Substitutions in an antibody Fv against a YcfA family protein

The target is a YcfA family protein: MVTRDFSGYDVMKVLVNKGNFERTRVRGDHVRLEWVHPDGSDVETRHVTVPLHDRVRVGTLRQIAENAGAKEFDAFCRWVDRNR

The starting Fv, numbered sequentially along each chain, is: VH: EVQLVQSGAEVKKPGESLKISCKGSGYTFTRFSIAWVRQMPGKGLEWMGMIRPKKSDTRYSPSFQGQVTISADKSITTAYLQWSSLKASDTAMYYCARSGTSSGEPFAYWGQGTLVTVSS VL: DIVMTQTPLSSPVTLGQPASISCRSSQSLDDVLNGIILSWLQQRPGQPPRLLIYKVSNRASGVPDRFSGSGAGTDFTLKISRVEAEDVGVYYCMQLLQGPTTFGGGTKVEIK

Folding the sequences together gives this model.
């Protein structure tokens, strides 16, 4: 069973601490994260917006995973759970 | 054709400043970062840092943070590596490399190298 | 920083015989977002480095099929199936998963 029950803070922390994302901006209750490949191509730059809610809705979590680059949603959720 | 052409060899004394260049051509300069790599005589490769020319943001290896300055001038598609005060231990070959492609081939393009010799 | 350790430091090889170079990372390079971002560079004597292999096993443009890469987790291997004179040089593994980018210490391939 793969948990999908995360706060926005959990998701943001894992993306920053383990996913090589940087916080670039906070707007209201959302944080914008930017990933830049260590070899620096704009084509590979990723942008993710994370709502800092107590529980991120599953649909939003799927969008975050896709925008972060994950190919499998359940693998993304296991990864967040392992590293929160 | 993608090319990175570096400035010529340098012979300097300790305490002198130096700025070496890496001119990119054959591609959209602002779409790719330029990394600088040091190779001390007879030694391996050391990643020094990189610049993303589009936003002029830099990242440095912890070993080189505060030791060098990386910069770029988009108008002439040129990246720079700079010392304010050279040491004899800065004697090395310095390469620039374009660190990415749309195909995901990292470090596929390298400059020819700039030999920097620092001696009294 | 992710430390990359290569073995052997030197690999003398008879022409036409295989060579195998090992690279070990200090932490897994498996990544749920990016896959495995492990590359191999070749540096021939007096030349700049050249990309050979990226993402573990993909050959870069113009690289002969006698070069192959494999591995996962922390353990990676570059193989040259039949060493030719032009293969003399130093080989480096390189990780691009986390900044700073780090290289292995290098493996010198030479003809004995």

All structures and binding outcomes here are computed, not measured.

It would seem that light L33Q leaves predicted affinity lower. The CDR-L1 leucine nestles against target A68, A70, F76 and W79, while the glutamine variant cannot be placed reliably. A polar amide probably suits this greasy patch poorly, and the starting design remains the parent.

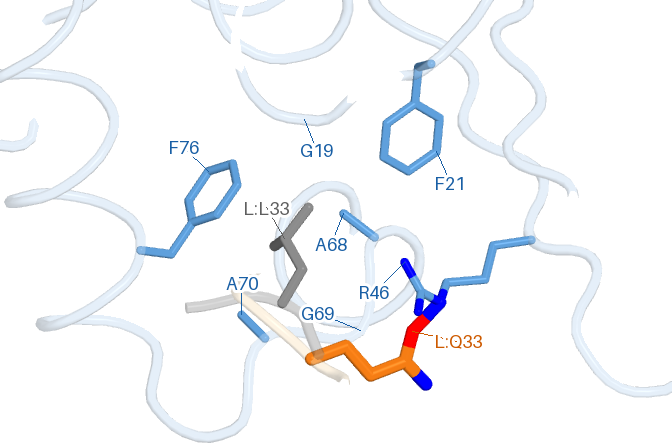
Light L33Q near target A68, A70 and F76, with the old side chain gray, the new one orange and target residues blue. The close-ups each come from a single predicted structure, whose polar contacts are dashed; the discussion ignores those that don't recur across predictions.

The light Q98E/P100Q variant is predicted to bind better and becomes the parent. In CDR-L3, position 98 goes from grazing target P38 to grazing K18 and N20, while 100 makes no lasting contact either way. Light L33 and N34 add contacts, and heavy R59 loses its salt bridge to target E22. An acid near K18 may help, but neither substitution is tested alone.

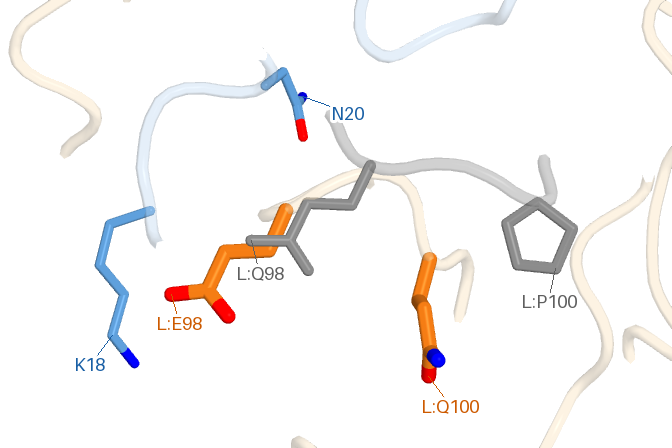
Light Q98E/P100Q with target K18 and N20.

With heavy K54R and light G99E, the modelled Fv binds more loosely, so both are dropped. Either base at heavy 54 pairs with target D42. Light E99 brushes target N20 and P38 as glycine did, plus V36. These small changes don't explain the loss.

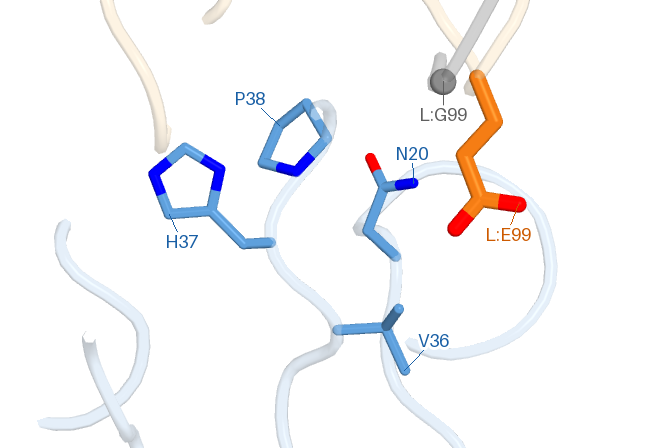
Light G99E with target N20, V36 and P38.

Once light N34M is made, the predicted interaction is about as strong as before, and the parent stays. Methionine keeps this CDR-L1 position against target W35 and P38 but gives up the hydrogen bond to R46. A new salt bridge from heavy R31 to target D42 may compensate.

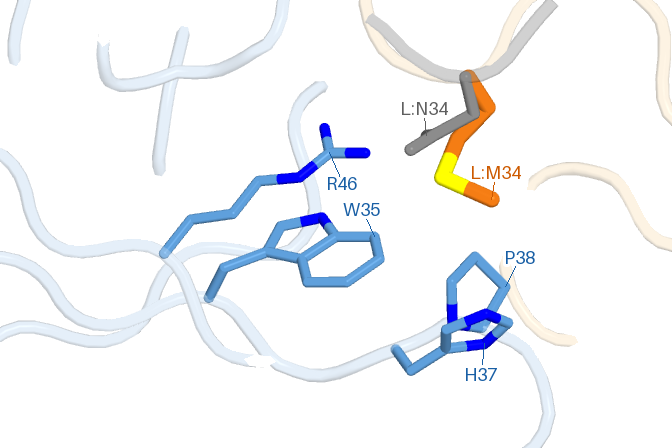
Light N34M with target W35, P38 and R46.

Heavy S33G/A pairing aside, the substitutions heavy S33G/P106A appear to raise predicted affinity, and both carry forward. Serine in CDR-H1 hydrogen-bonds to the target D39 backbone and rests on G40, whereas glycine only skims D39, G40 and S41. Neither residue at heavy 106 holds a steady contact. Glycine may make room for the target loop, or removing proline may relax CDR-H3.

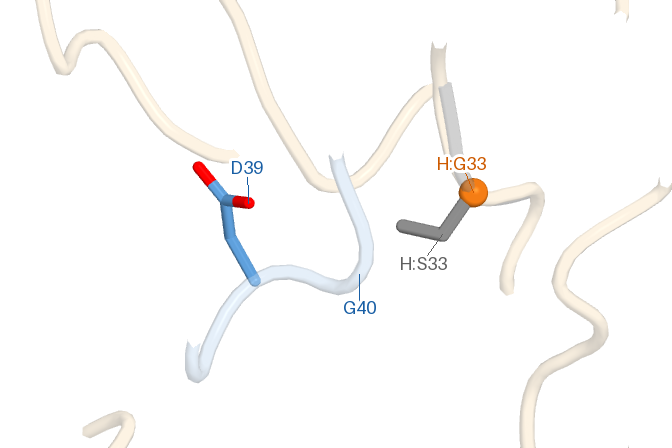
Heavy S33G with target D39 and G40.

The heavy T101V variant is judged about equivalent in computed binding and is not kept. This CDR-H3 threonine lightly touches target D39, S41 and V43, and valine grazes only V43, so the hydroxyl seems dispensable.

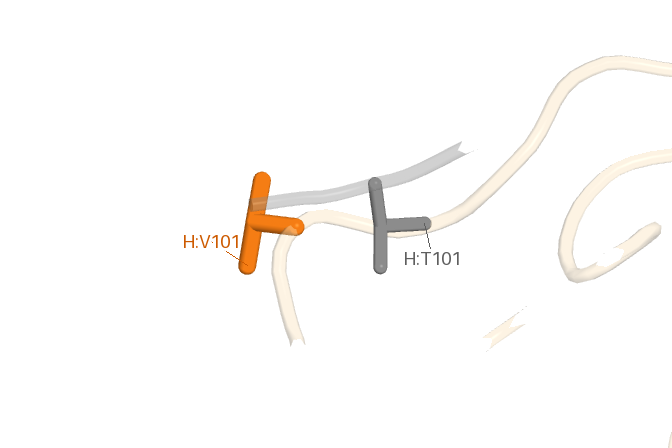
Heavy T101V, with the old binder overlaid on the new pose and no target residue close enough to draw.

With heavy T101Y and light L97F, the Fv is predicted to bind more tightly, giving a new parent. Tyrosine merely brushes target V43, and light 97 has no stable contact before or after. Heavy R31 gains a salt bridge to target D42 as heavy K54 loses one. The benefit may be indirect and can't be assigned to either substitution.

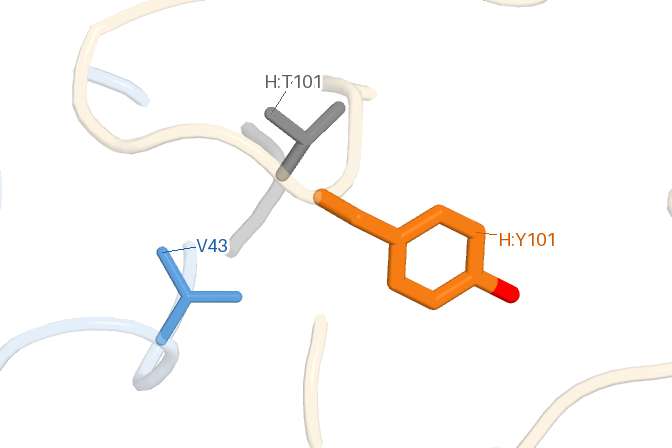
Heavy T101Y with target V43, the old binder overlaid on the new pose.

Once heavy G33L is made, the modelled interaction is badly undermined, so glycine stays. In this parent, glycine shares a backbone hydrogen bond with target G40. Leucine presses against D39 and G40 without that bond, suggesting that its bulk keeps the two backbones apart.

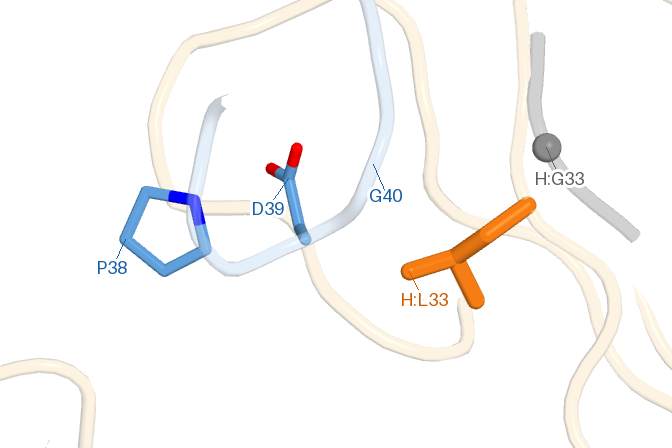
Heavy G33L with target P38, D39 and G40.

It would seem that heavy Y101W with light L96I leaves predicted affinity about where it was, and neither is adopted. Tryptophan, like tyrosine, only skims target V43, so the larger ring finds little to bury. In CDR-L3, isoleucine retains leucine's contact with target P38 but not D39.

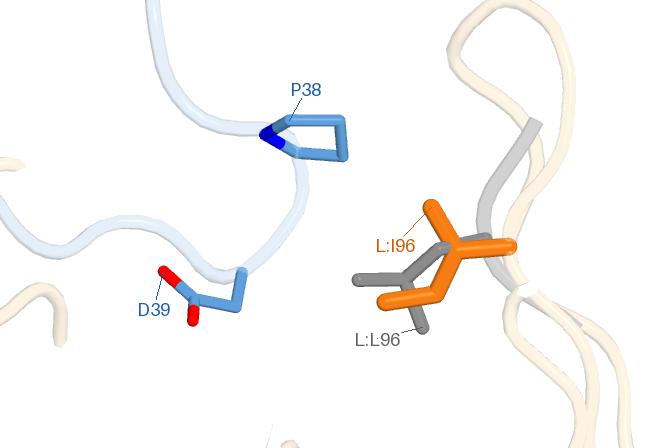
Light L96I with target P38 and D39.

The heavy S103I/A106V variant is predicted to bind worse and is discarded. Serine in CDR-H3 hydrogen-bonds to target H37 and E44, which isoleucine can only lean against. Valine sits more firmly on target D39 than alanine does, and heavy G104 loses its backbone hydrogen bond to that acid. Trading polar bonds for nonpolar contact is a plausible cost.

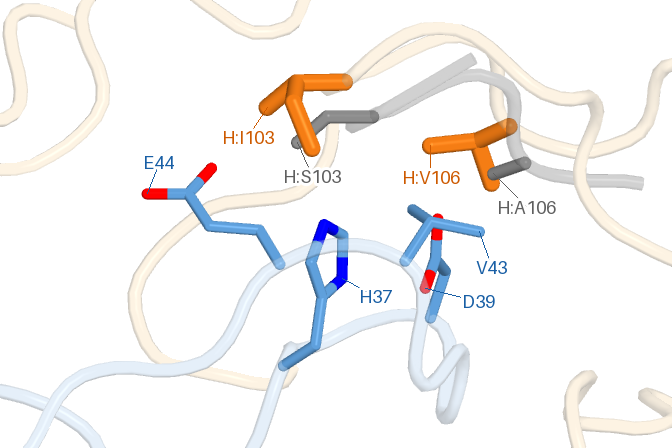
Heavy S103I/A106V with target H37, D39 and E44.

With heavy A106E, the Fv is expected to bind far more loosely, so alanine stays. Where alanine hardly reaches target D39, glutamate pushes a second negative charge against it, making repulsion the likely problem. Hydrogen bonds from heavy S103 to target H37 and heavy G104 to target D39 also disappear.

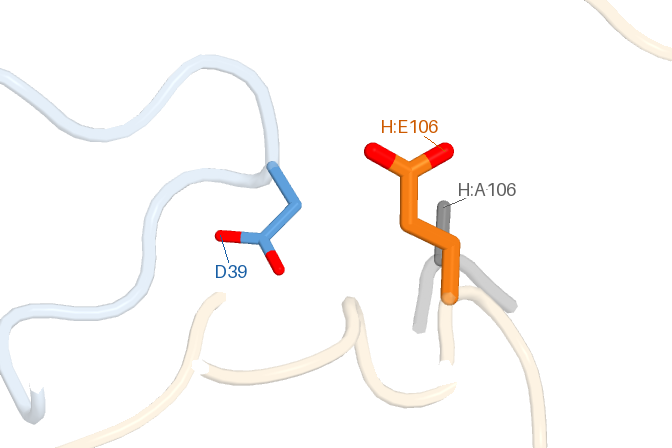
Heavy A106E with target D39.

Once heavy G104K and light V32T are made, the computed interaction is greatly weakened, and both are dropped. In the parent, the glycine backbone bonds to target D39 and the valine lies against target A75 and W79. The variant has no trustworthy pose, so the cause could be a distorted CDR-H3, a hydroxyl on a hydrophobic surface, or both.

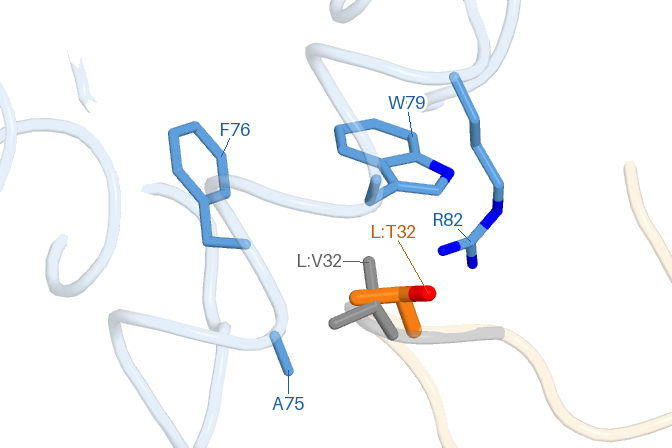
Light V32T with target A75, F76 and W79.

Light L33Y appears to leave predicted affinity much lower, and leucine is retained. Tyrosine keeps most of leucine's contacts, including the backbone hydrogen bond to target R46, and adds target F21 and G69, but loses F76. The larger, more polar ring probably fits this patch less well, despite its wider reach.

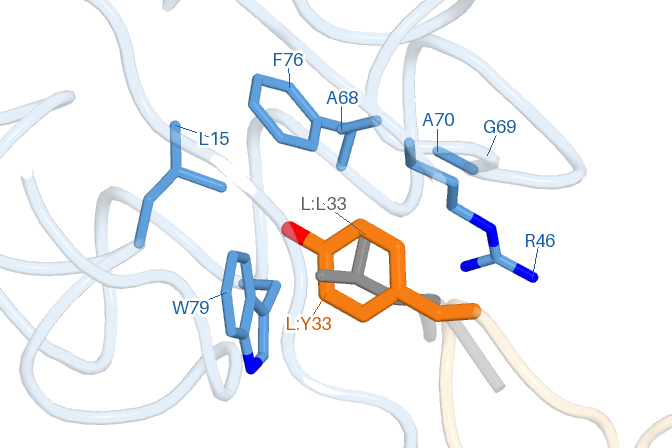
Light L33Y with target R46, A68, F76 and W79.

The light L96K variant is judged better in predicted binding and becomes the parent. Lysine preserves leucine's packing against target P38 and D39, then adds a hydrogen bond to the P38 backbone and a salt bridge with D39. Heavy G33 and M50 also engage D39, and heavy K54 regains target D42, although heavy S103 loses its hydrogen bonds. Lysine likely works because its hydrocarbon stem packs while its charged tip satisfies the acid.

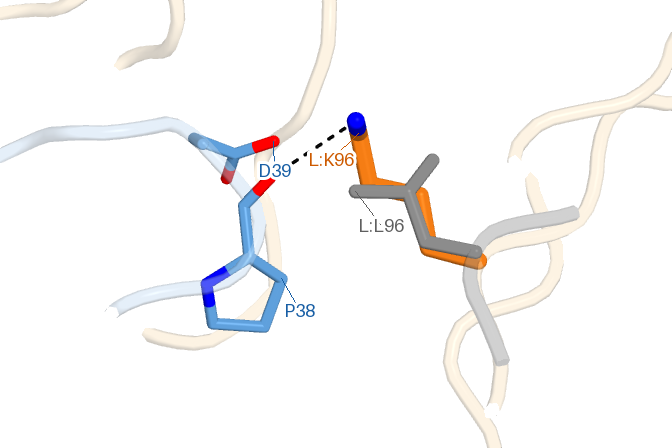
Light L96K with target P38 and D39.

With heavy G33H/A106R, the modelled Fv binds far more loosely, and the parent stands. Histidine rests on target G40 and keeps that backbone hydrogen bond, but loses glycine's bond to D39. Arginine lies against D39 without forming a salt bridge, while heavy M50 and light K96 stop packing there. Crowding from either substitution could be responsible.

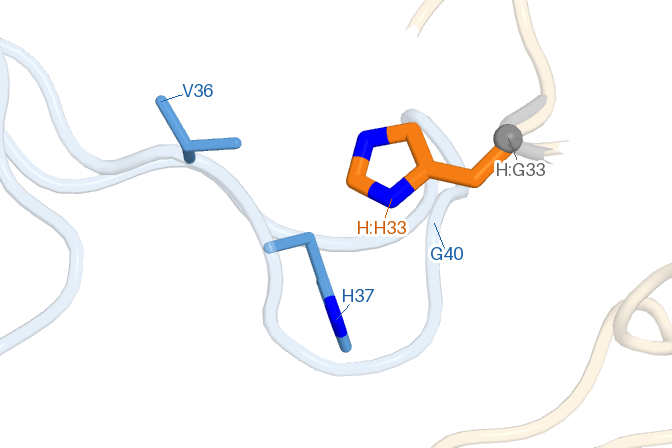
Heavy G33H with target V36, H37 and G40, the old binder overlaid on the new pose.

Once heavy G33L/K55H is made, the predicted interaction is severely undermined, and neither is kept. Leucine forfeits glycine's backbone bonds to target D39 and G40, only grazing P38 and G40. In CDR-H2, histidine loses lysine's salt bridges to target E22 and E34. Heavy G33L was already very damaging alone, so the share due to K55H is unclear.

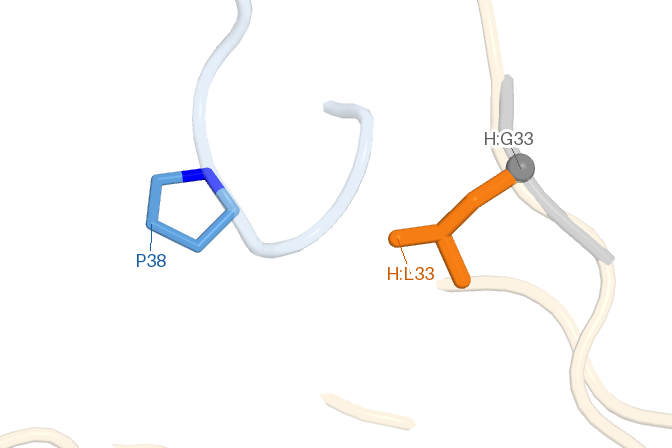
Heavy G33L with target P38, the old binder overlaid on the new pose.

The best design carries heavy S33G/T101Y/P106A and light L96K/L97F/Q98E/P100Q. It is predicted to bind far better than the start, with a confidently modelled interface: VH: EVQLVQSGAEVKKPGESLKISCKGSGYTFTRFGIAWVRQMPGKGLEWMGMIRPKKSDTRYSPSFQGQVTISADKSITTAYLQWSSLKASDTAMYYCARSGYSSGEAFAYWGQGTLVTVSS VL: DIVMTQTPLSSPVTLGQPASISCRSSQSLDDVLNGIILSWLQQRPGQPPRLLIYKVSNRASGVPDRFSGSGAGTDFTLKISRVEAEDVGVYYCMQKFEGQTTFGGGTKVEIK

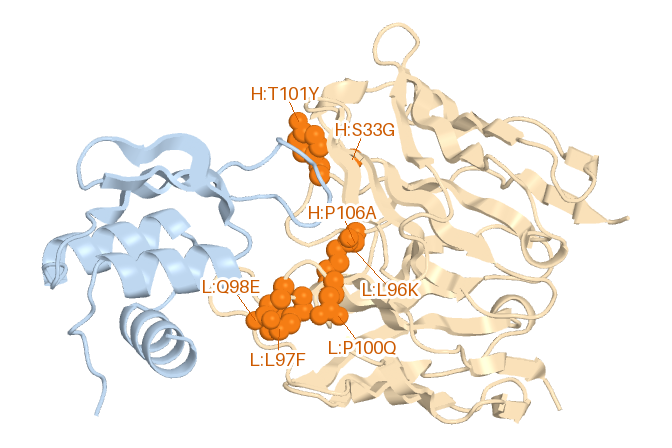
The final complex, with the target pale blue, the binder pale orange and side chains that differ from the start as orange spheres.

The predictions favor a close, polar fit around the target loop from P38 to V43. That means glycine at heavy 33 for backbone pairing, lysine at light 96 for target D39, and packing from heavy F32, M50 and S99. Complementary charges surround this core: heavy R31 and K54 meet target D42, heavy R52 and K55 meet target E22, with K55 also reaching E34, and light E98 meets target K18. At the target's hydrophobic patch around F76 and W79, they favor aliphatic side chains, leucine at light 33 and probably valine at light 32.

Heavy 101 and light 34 appear more forgiving. The changes the predictions warn against are bulk at heavy 33, glutamine or tyrosine at light 33, and an acid at heavy 106. Larger residues at heavy 103, 104 and 106 also deserve caution, though apart from that glutamate they were only tried alongside other substitutions.